Target, a bacterial coiled coil domain-containing protein: MPLAKDEFLKKMKQQYEELNDRWNSERSNLQDKTRNMSTEARQKLEDEWEELGRLRKNMKEKIIDLEVAGENAWDEFKDGAENAWDDVRYGTEKAWQAFSEGFKKAISRFK

Starting nanobody (VHH): QVQLVESGGGLVQPGRSLRLSCAASGYDISNKRMAWYRQAPGKQRELVASIFGDGTTNYADSVKGRFTISRDNGKNTVYLQMNSLKPEDTAVYYCNVGSSDYWGQGTQVTVSS

Predicted complex (target, then binder):
């Protein structure tokens, strides 16, 4: 369903704030909880963390672009904006799920 | 409950400066996106500036180079420094937190000779 710019932007902001809260919450624990991991396991977890960070940054950049977009710019983007957002949202959810599973495994090995 | 209280508005001559404050209570603005909007009579509310939790800022083209948004998380407050004010900047200014519908009462800025 096509959305008005304000409604679409509100959804983007809500999802960004949720990801940002998770990111900040886990960031403070990452170094302590990965200290005793093998080099290979730490590398995988760091790669997943970096991917999640890129998705978070991409969400922020889209919010920056759209919140100042004029009506001509919105008209150009509106048909593709919902599809592009679904791709970012889906990738973000999968990346977070993979990170969370790897993090749980790492913690249980070293408890 | 969340409360946002804007202050610092007034009547000033063109070319002068004002500093707006938005004090938040009942909500921790640390790591949250904050924004200033303005609404002139008969016009739709428009974004003026936003600041993200990591310090990234964004501005409407009409205010770039003249306005600066900033935050003080220790005081739970966001600011808008408005320099080189023009009559076109006349509006009620509102602050907004994150993606929420929380808005303040607004503060009037009038730029007139």
């Amino acid at each position: 369903m096509p959305l008005a710019k304000d409604e679409f932007l509100k959804k983007m902001k809500q999802q960004y704030e949720e990801l940002n809260d998770r990111w900040n919450s886990e960031r403070s624990n990452l170094q302590d909880k990965t200290r005793n991991m093998s080099t290979e396991a730490r590398q995988k977890l760091e790669d997943e963390w970096e991917e999640l960070g890129r998705l978070r940054k991409n969400m922020k950049e889209k919010i920056i672009d759209l919140e100042v977009a004029g009506e001509n710019a919105w008209d150009e983007f509106k048909d593709g904006a919902e599809n592009a957002w679904d791709d970012v949202r889906y990738g973000t959810e999968k990346a977070w799920q993979a990170f969370s599973e790897g993090f749980k495994k790492a913690i249980s090995r070293f408890k | 409950q969340v409360q946002l209280v804007e202050s610092g508005g007034g009547l000033v001559q063109p070319g002068r400066s004002l500093r707006l404050s938005c004090a938040a209570s009942g909500y921790d603005i640390s790591n949250k996106r904050m924004a200033w909007y303005r609404q002139a009579p008969g016009k739709q509310r428009e974004l003026v500036a936003s600041i993200f939790g990591d310090g990234t800022t964004n501005y409407a083209d009409s205010v770039k180079g003249r306005f600066t948004i900033s935050r003080d998380n220790g005081k739970n407050t966001v600011y808008l420094q408005m320099n080189s004010l023009k009559p076109e900047d006349t509006a009620v200014y509102y602050c907004n937190v994150g993606s929420s519908d929380y808005w303040g009462q607004g503060t009037q800025v009038t730029v007139s000779s």

The site was a helical surface, with charged target residues such as Lys10, Lys13, Glu17, Asp21, Lys60 and Glu67 surrounding Tyr16, Ile63 and Ile64. All structures and binding effects here came from computational prediction, not laboratory testing. Numbering is sequential along each chain, and "the reference" means the best design so far. Replaced residues are always the binder's, and their contact partners the target's.

The first design was D54G+Y59H in CDR2, where Asp54 formed a salt bridge with Lys60 and Tyr59 grazed Val68. If I had to sum up the prediction, it'd be far worse. No reliable binding pose emerged. Losing the salt bridge was a plausible cause, though untested alone.

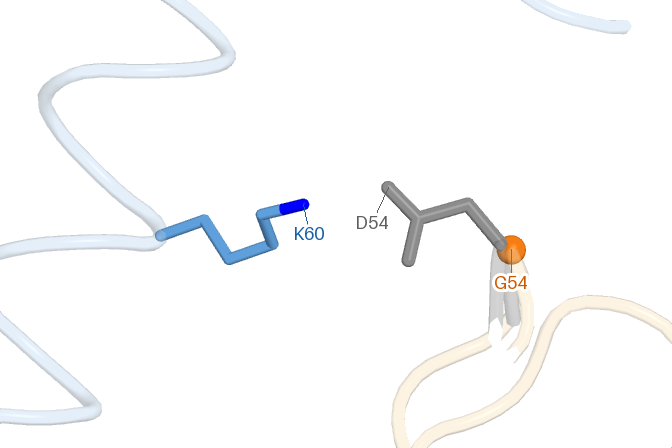
D54G near target Lys60, overlaid on the earlier pose, with the old side chain gray, the new orange and target residues blue. Only one of the repeated predictions is pictured each time, with dashes for its possible hydrogen bonds; the text follows the consensus of the predictions, so the two can differ.

G98F+S99Y put two aromatics into CDR3, where Gly98 brushed Glu17 and Ser99 rested against Lys13 and Gln14. Against the reference, predicted binding was far weaker. The complex could not be placed with confidence, perhaps because the rings crowded the helix.

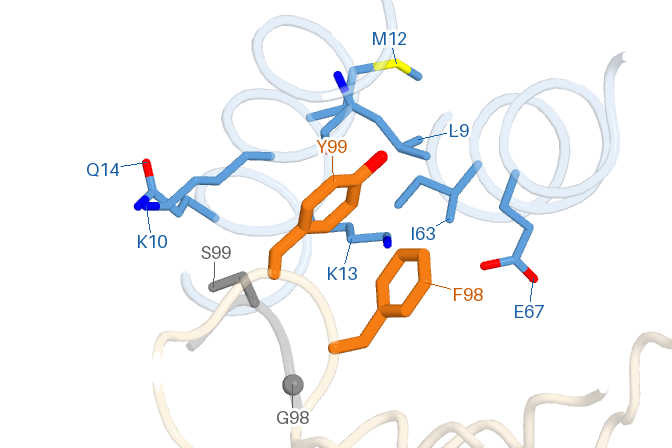
G98F+S99Y overlaid on the earlier pose, near target Lys10, Lys13 and Gln14.

Next came R33I+S99F. Arg33 in CDR1 bridged to Glu67 and made a backbone hydrogen bond to Glu17, but pressed against the like-charged Lys13. Ser99 lay along Lys13 and Gln14. I'd call this a predicted winner, and it became the reference. Ile33 kept the backbone bond and nestled against Lys13, Tyr16 and Glu17, while Phe99 added Glu17 to its contacts. Elsewhere, binder Arg45 gained a salt bridge to Asp6, binder Asp101 neared the like-charged Glu7, and binder Asn31 lost a backbone bond to Asn20. Relieving repulsion at Lys13 may have outweighed the lost Glu67 bridge.

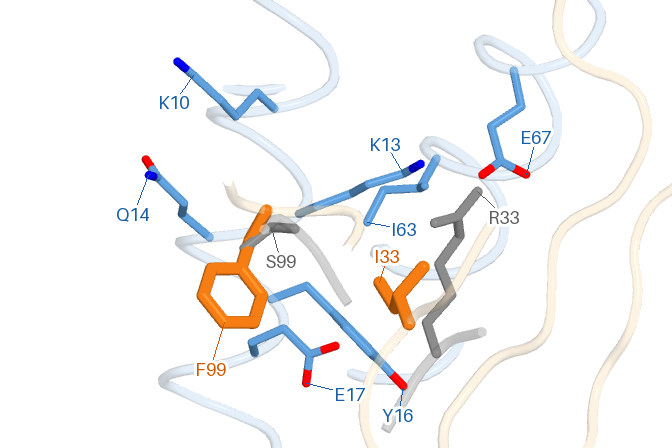
R33I+S99F with target Lys13, Gln14, Tyr16, Glu17 and Glu67.

I33T+D54T+D101E altered the new isoleucine's packing and two salt bridges, Asp54 to Lys60 and Asp101 to Lys10. Modelled target engagement fell far below the reference. With no dependable pose, I could only suspect the reduced nonpolar surface at 33 and the missing charge at 54.

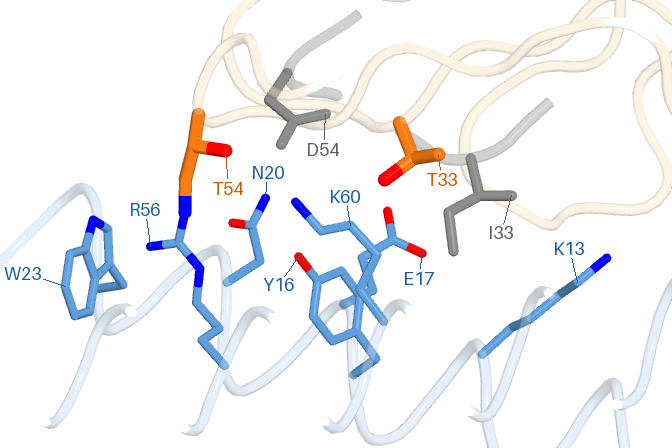
I33T+D54T with target Lys13, Tyr16, Glu17 and Lys60.

In K32R+Y59R+F99S, Lys32 had been paired with Asp21, Tyr59 had skimmed Val68, and Phe99 had covered Lys13, Gln14 and Glu17. In a word, the prediction was better, and all three were carried forward. Arg32 bridged both Glu17 and Asp21, as its broad guanidinium group allows. The restored Ser99 hydrogen-bonded to Glu17 and, through backbone, to Gln14, while Arg59 still only skimmed Val68. The added polar contacts probably helped, and the phenylalanine had proved dispensable.

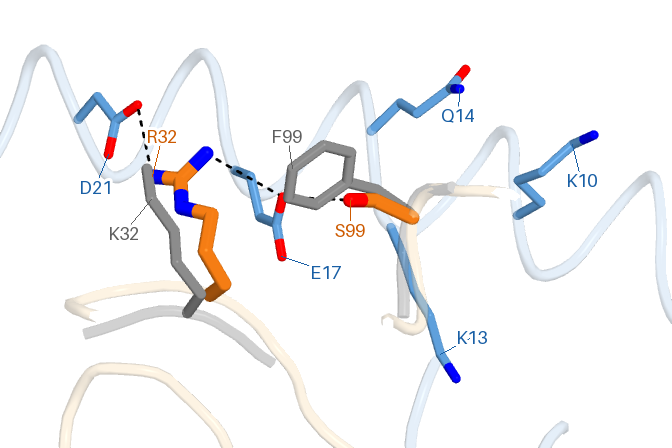
K32R+F99S with target Lys13, Gln14, Glu17 and Asp21.

R32K+I33Y+R59Y replaced the double-bridging arginine, the isoleucine against Lys13 and Glu17, and the arginine near Val68. Predicted binding came out weaker than the reference. Lys32 bridged only Glu17, and Tyr59 had no steady partner. Tyr33 and binder Tyr37 hydrogen-bonded to Glu67, while binder Ser50 and Asn58 lost their bonds to it, apparently a poor exchange.

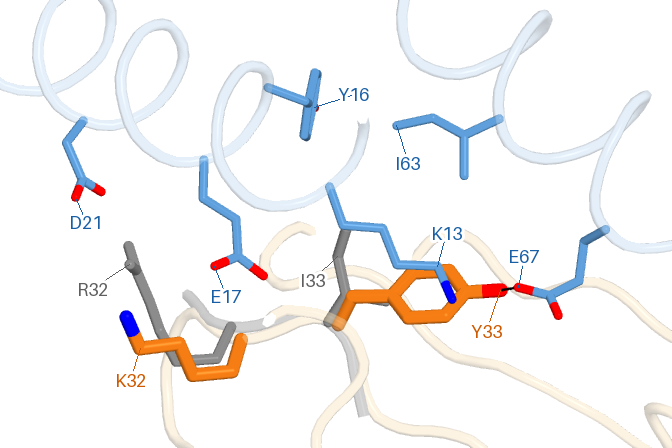
R32K+I33Y with target Lys13, Glu17, Asp21 and Glu67.

R32L+S50F put hydrophobic residues where Arg32 bridged the two acids and Ser50 hydrogen-bonded to Glu67. I'd call it a heavy loser in the prediction. Leu32 merely leaned on Glu17, Phe50 lay against Ile64 and Glu67, and binder Asn58 lost its contacts with both. New hydrogen bonds from binder Asn31 and Tyr37 seemingly could not compensate.

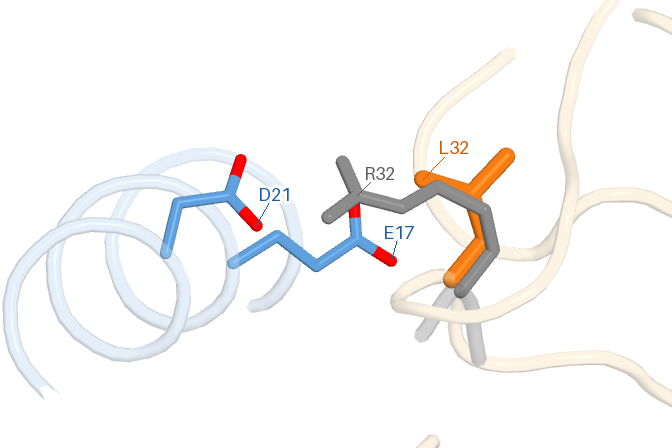
R32L with target Glu17 and Asp21.

S50A+T56I+N58G targeted three CDR2 hydrogen bonders: Ser50 to Glu67, Thr56 to Lys60, and Asn58 to Glu67 and the Ile64 backbone. Computed engagement was greatly reduced. Ile56 still touched Lys60, but Ala50 and Gly58 hardly reached the target. Losing those bonds likely outweighed new links from binder Tyr37 to Glu67 and binder Asp54 to Arg56.

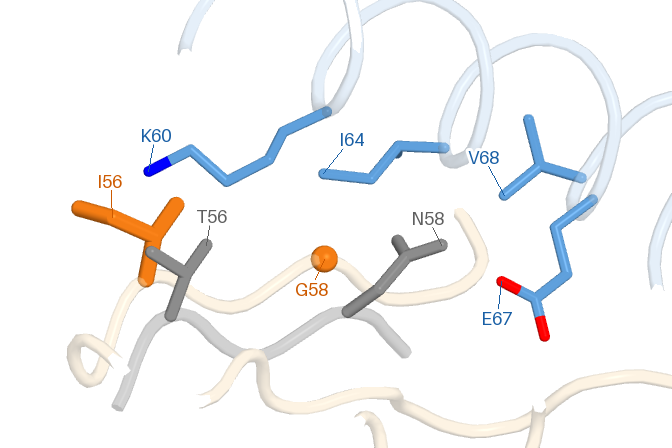
T56I+N58G with target Lys60, Ile64 and Glu67.

F52L+N58H+S100H followed. Phe52 sat among Tyr16, Lys60, Ile63 and Ile64, Asn58 bonded to Ile64 and Glu67, and Ser100 grazed Lys10. My one-word summary of the prediction would be worse. Leu52 reached only Lys60, suggesting it underfilled that hydrophobic patch. His58 kept the Glu67 bond and touched Ile64 and Val68, but lost the backbone bond. His100 stayed peripheral.

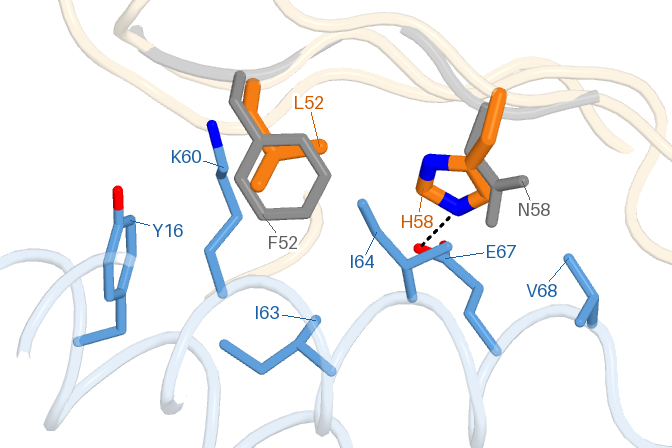
F52L+N58H with target Tyr16, Lys60, Ile63, Ile64 and Glu67.

S50R+T56D+G98Q changed the hydrogen-bond partners of Glu67 and Lys60, plus a glycine just brushing Lys10 and Lys13. Relative to the reference, it was predicted to bind far more weakly. Arg50 and Asp56 did form salt bridges with Glu67 and Lys60, and Gln98 bonded to Lys13. However, Arg50 also approached Lys13's positive charge, binder Phe52 lost Tyr16 and Ile63, and binder Leu47 lost Glu67. The new polar pairs seemed to come at the expense of fit.

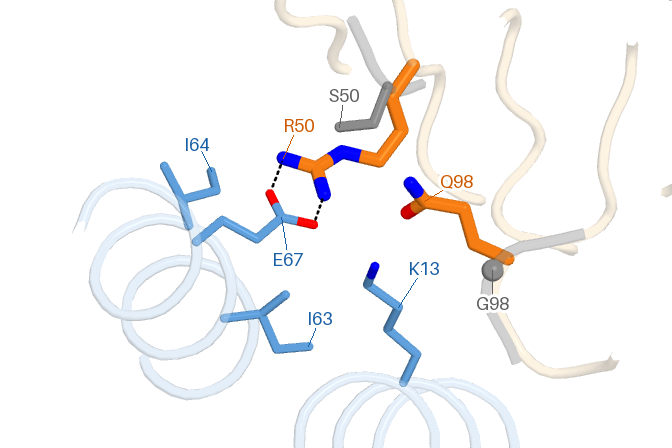
S50R+G98Q with target Lys13, Ile63, Ile64 and Glu67.

N58L+S99T replaced the asparagine bonded to Ile64 and Glu67 and the serine bonded to Gln14 and Glu17. I'd call it a predicted loser. Leu58 touched the same residues without hydrogen bonding, and binder Ser50 lost its Glu67 bond. Thr99 kept the Gln14 backbone bond but not the Glu17 bond. Nonpolar contact was apparently no substitute.

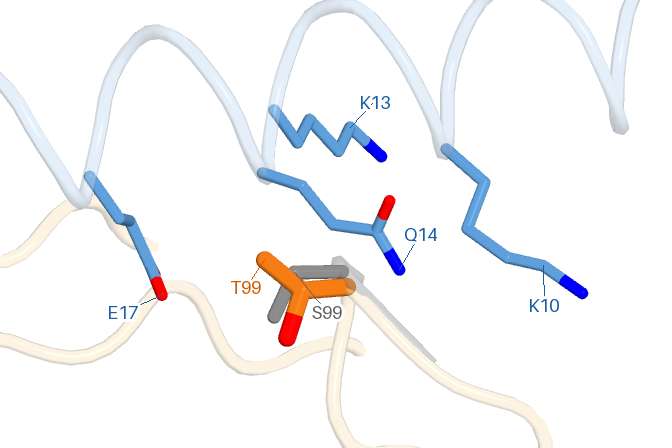
S99T with target Lys13, Gln14 and Glu17.

N58D+S99P+S100G revisited those two hydrogen bonders, along with Ser100 at the fringe of Lys10. The predicted effect on engagement was a large drop. Asp58 set a negative charge beside Glu67, Pro99 kept contact but made no hydrogen bonds, and Gly100 had no steady partner. Repulsion and the lost bonds probably both contributed.

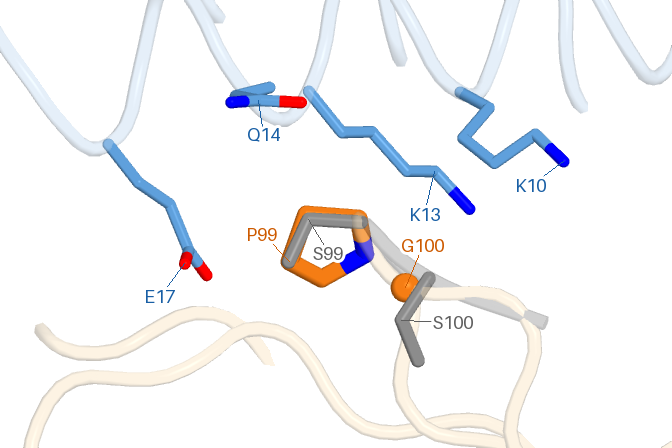
S99P+S100G with target Lys10, Lys13, Gln14 and Glu17.

N31Y+N58L+D101W covered Asn31, lightly touching Glu17, Asp21 and Asn24, Asn58 with its two hydrogen bonds, and Asp101, bridged to Lys10. Summed up, the prediction was worse. Tyr31 only grazed Glu17, Leu58 retained just Ile64, and Trp101 lay against Asp6 and Lys10. Trading a salt bridge and hydrogen bonds for bulk again looked unfavorable.

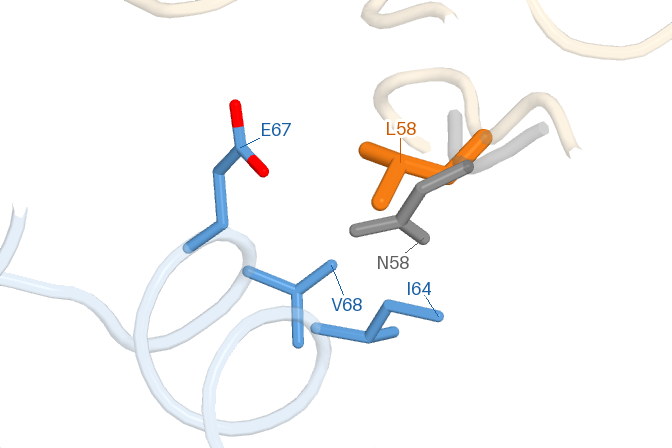
N58L with target Ile64, Glu67 and Val68.

N31S+R32Y+I33E rewrote the CDR1 stretch facing Lys13, Glu17 and Asp21. Beside the reference, computed binding was much weaker, with no trustworthy pose. Removing arginine and adding glutamate near two target acids may have spoiled the charge match.

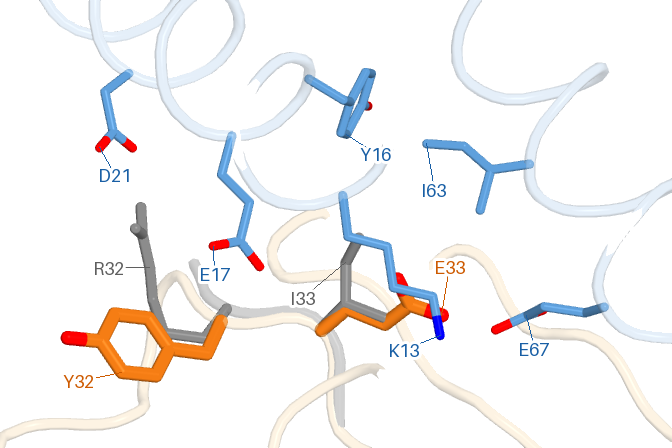
R32Y+I33E overlaid on the earlier pose, near target Lys13, Glu17 and Asp21.

G98W+S99I enlarged the glycine near Lys10 and Lys13 and the serine bonded to Gln14 and Glu17. I'd call it a loser by a wide predicted margin. No convincing pose was found. Since Phe99 had been tolerated earlier, I suspected crowding at 98 more than at 99.

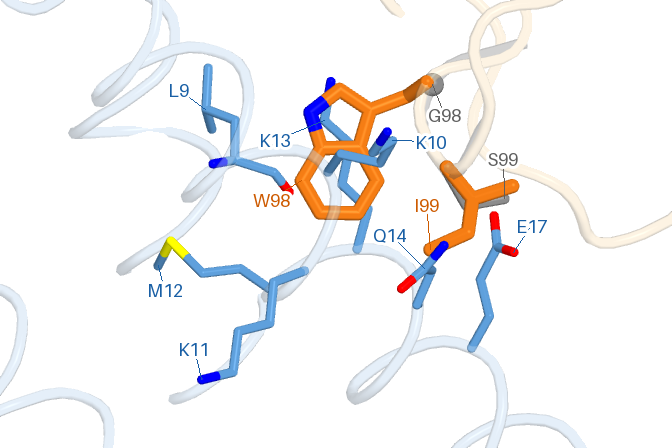
G98W+S99I overlaid on the earlier pose, near target Lys10, Lys13, Gln14 and Glu17.

R32Y+T56K replaced the arginine bridging Glu17 and Asp21 and the threonine bonded to Lys60. Modelled engagement was reduced. Tyr32 touched Glu17 and Lys56 touched Lys60 and Ile64, but the salt bridges and hydrogen bond were gone, which likely explained the drop.

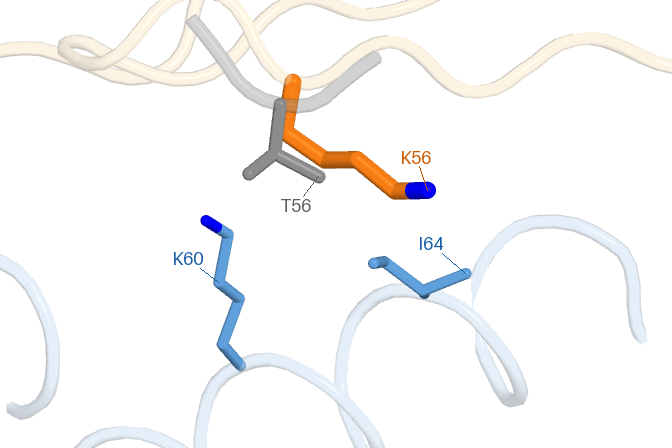
T56K with target Lys60 and Ile64.

R32Y+D101E paired the same arginine replacement with a longer acid in place of Asp101, which both contacted and bridged Lys10. The prediction, in a word, was worse. Glu101 kept the salt bridge, though not the close packing, while Tyr32 again only rested on Glu17. That pointed toward Arg32's lost bridges as the main cost.

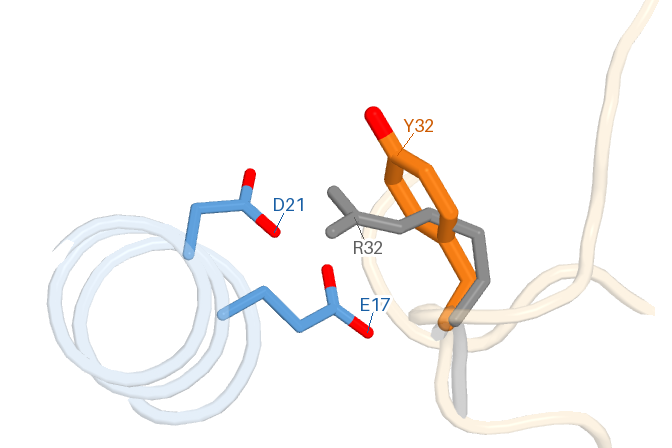
R32Y with target Glu17 and Asp21.

F52G+G98F involved the ring seated among Tyr16, Lys60, Ile63 and Ile64, and the glycine beside Lys10 and Lys13. Against the reference, predicted binding was far weaker. The pose was too uncertain to read, but an emptied hydrophobic patch and a crowded CDR3 were both plausible.

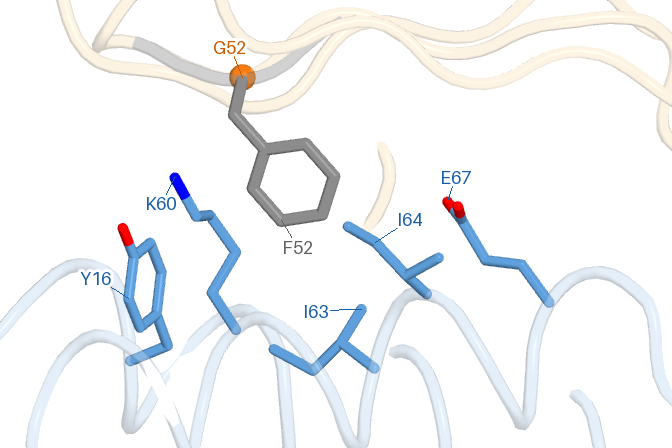
F52G overlaid on the earlier pose, near target Tyr16, Lys60, Ile63 and Ile64.

The best design overall was the fifth, carrying K32R+R33I+Y59R relative to the start: QVQLVESGGGLVQPGRSLRLSCAASGYDISNRIMAWYRQAPGKQRELVASIFGDGTTNRADSVKGRFTISRDNGKNTVYLQMNSLKPEDTAVYYCNVGSSDYWGQGTQVTVSS

It was predicted to bind far better than the starting nanobody, with moderate confidence in the interface.

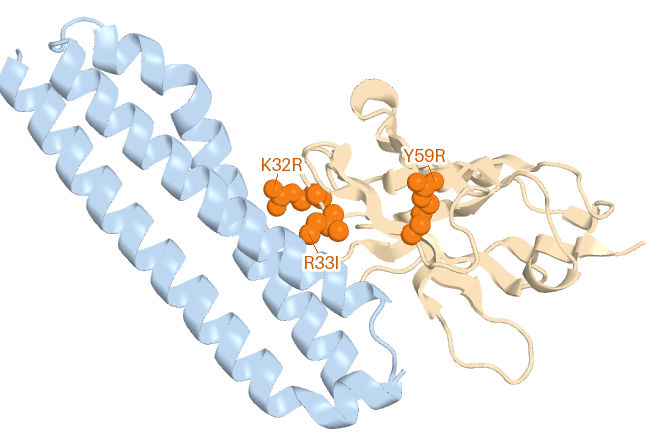
The final complex, with the target pale blue, the binder pale orange and the side chains that differ from the start as orange spheres.

Replacements always came in groups, so each position's role is an inference. The predictions favored arginine at binder position 32 to span target Glu17 and Asp21, and a nonpolar isoleucine at 33 against Lys13 and Glu17. In CDR2 they favored Phe52 on the Tyr16, Ile63 and Ile64 patch, Ser50 and Asn58 hydrogen-bonding to Glu67 beside framework Leu47, and Asp54 and Thr56 holding Lys60. In CDR3 they favored glycine at 98, serine at 99 for Gln14 and Glu17, and aspartate at 101 for Lys10. Arg59 came along without a clear interface role.

They disfavored positive charge close to target Lys13, negative charge beside Glu67, larger side chains at binder positions 50 or 98, a smaller one at 52, and hydrophobic replacements that gave up the hydrogen bonds and salt bridges at 32 and 58.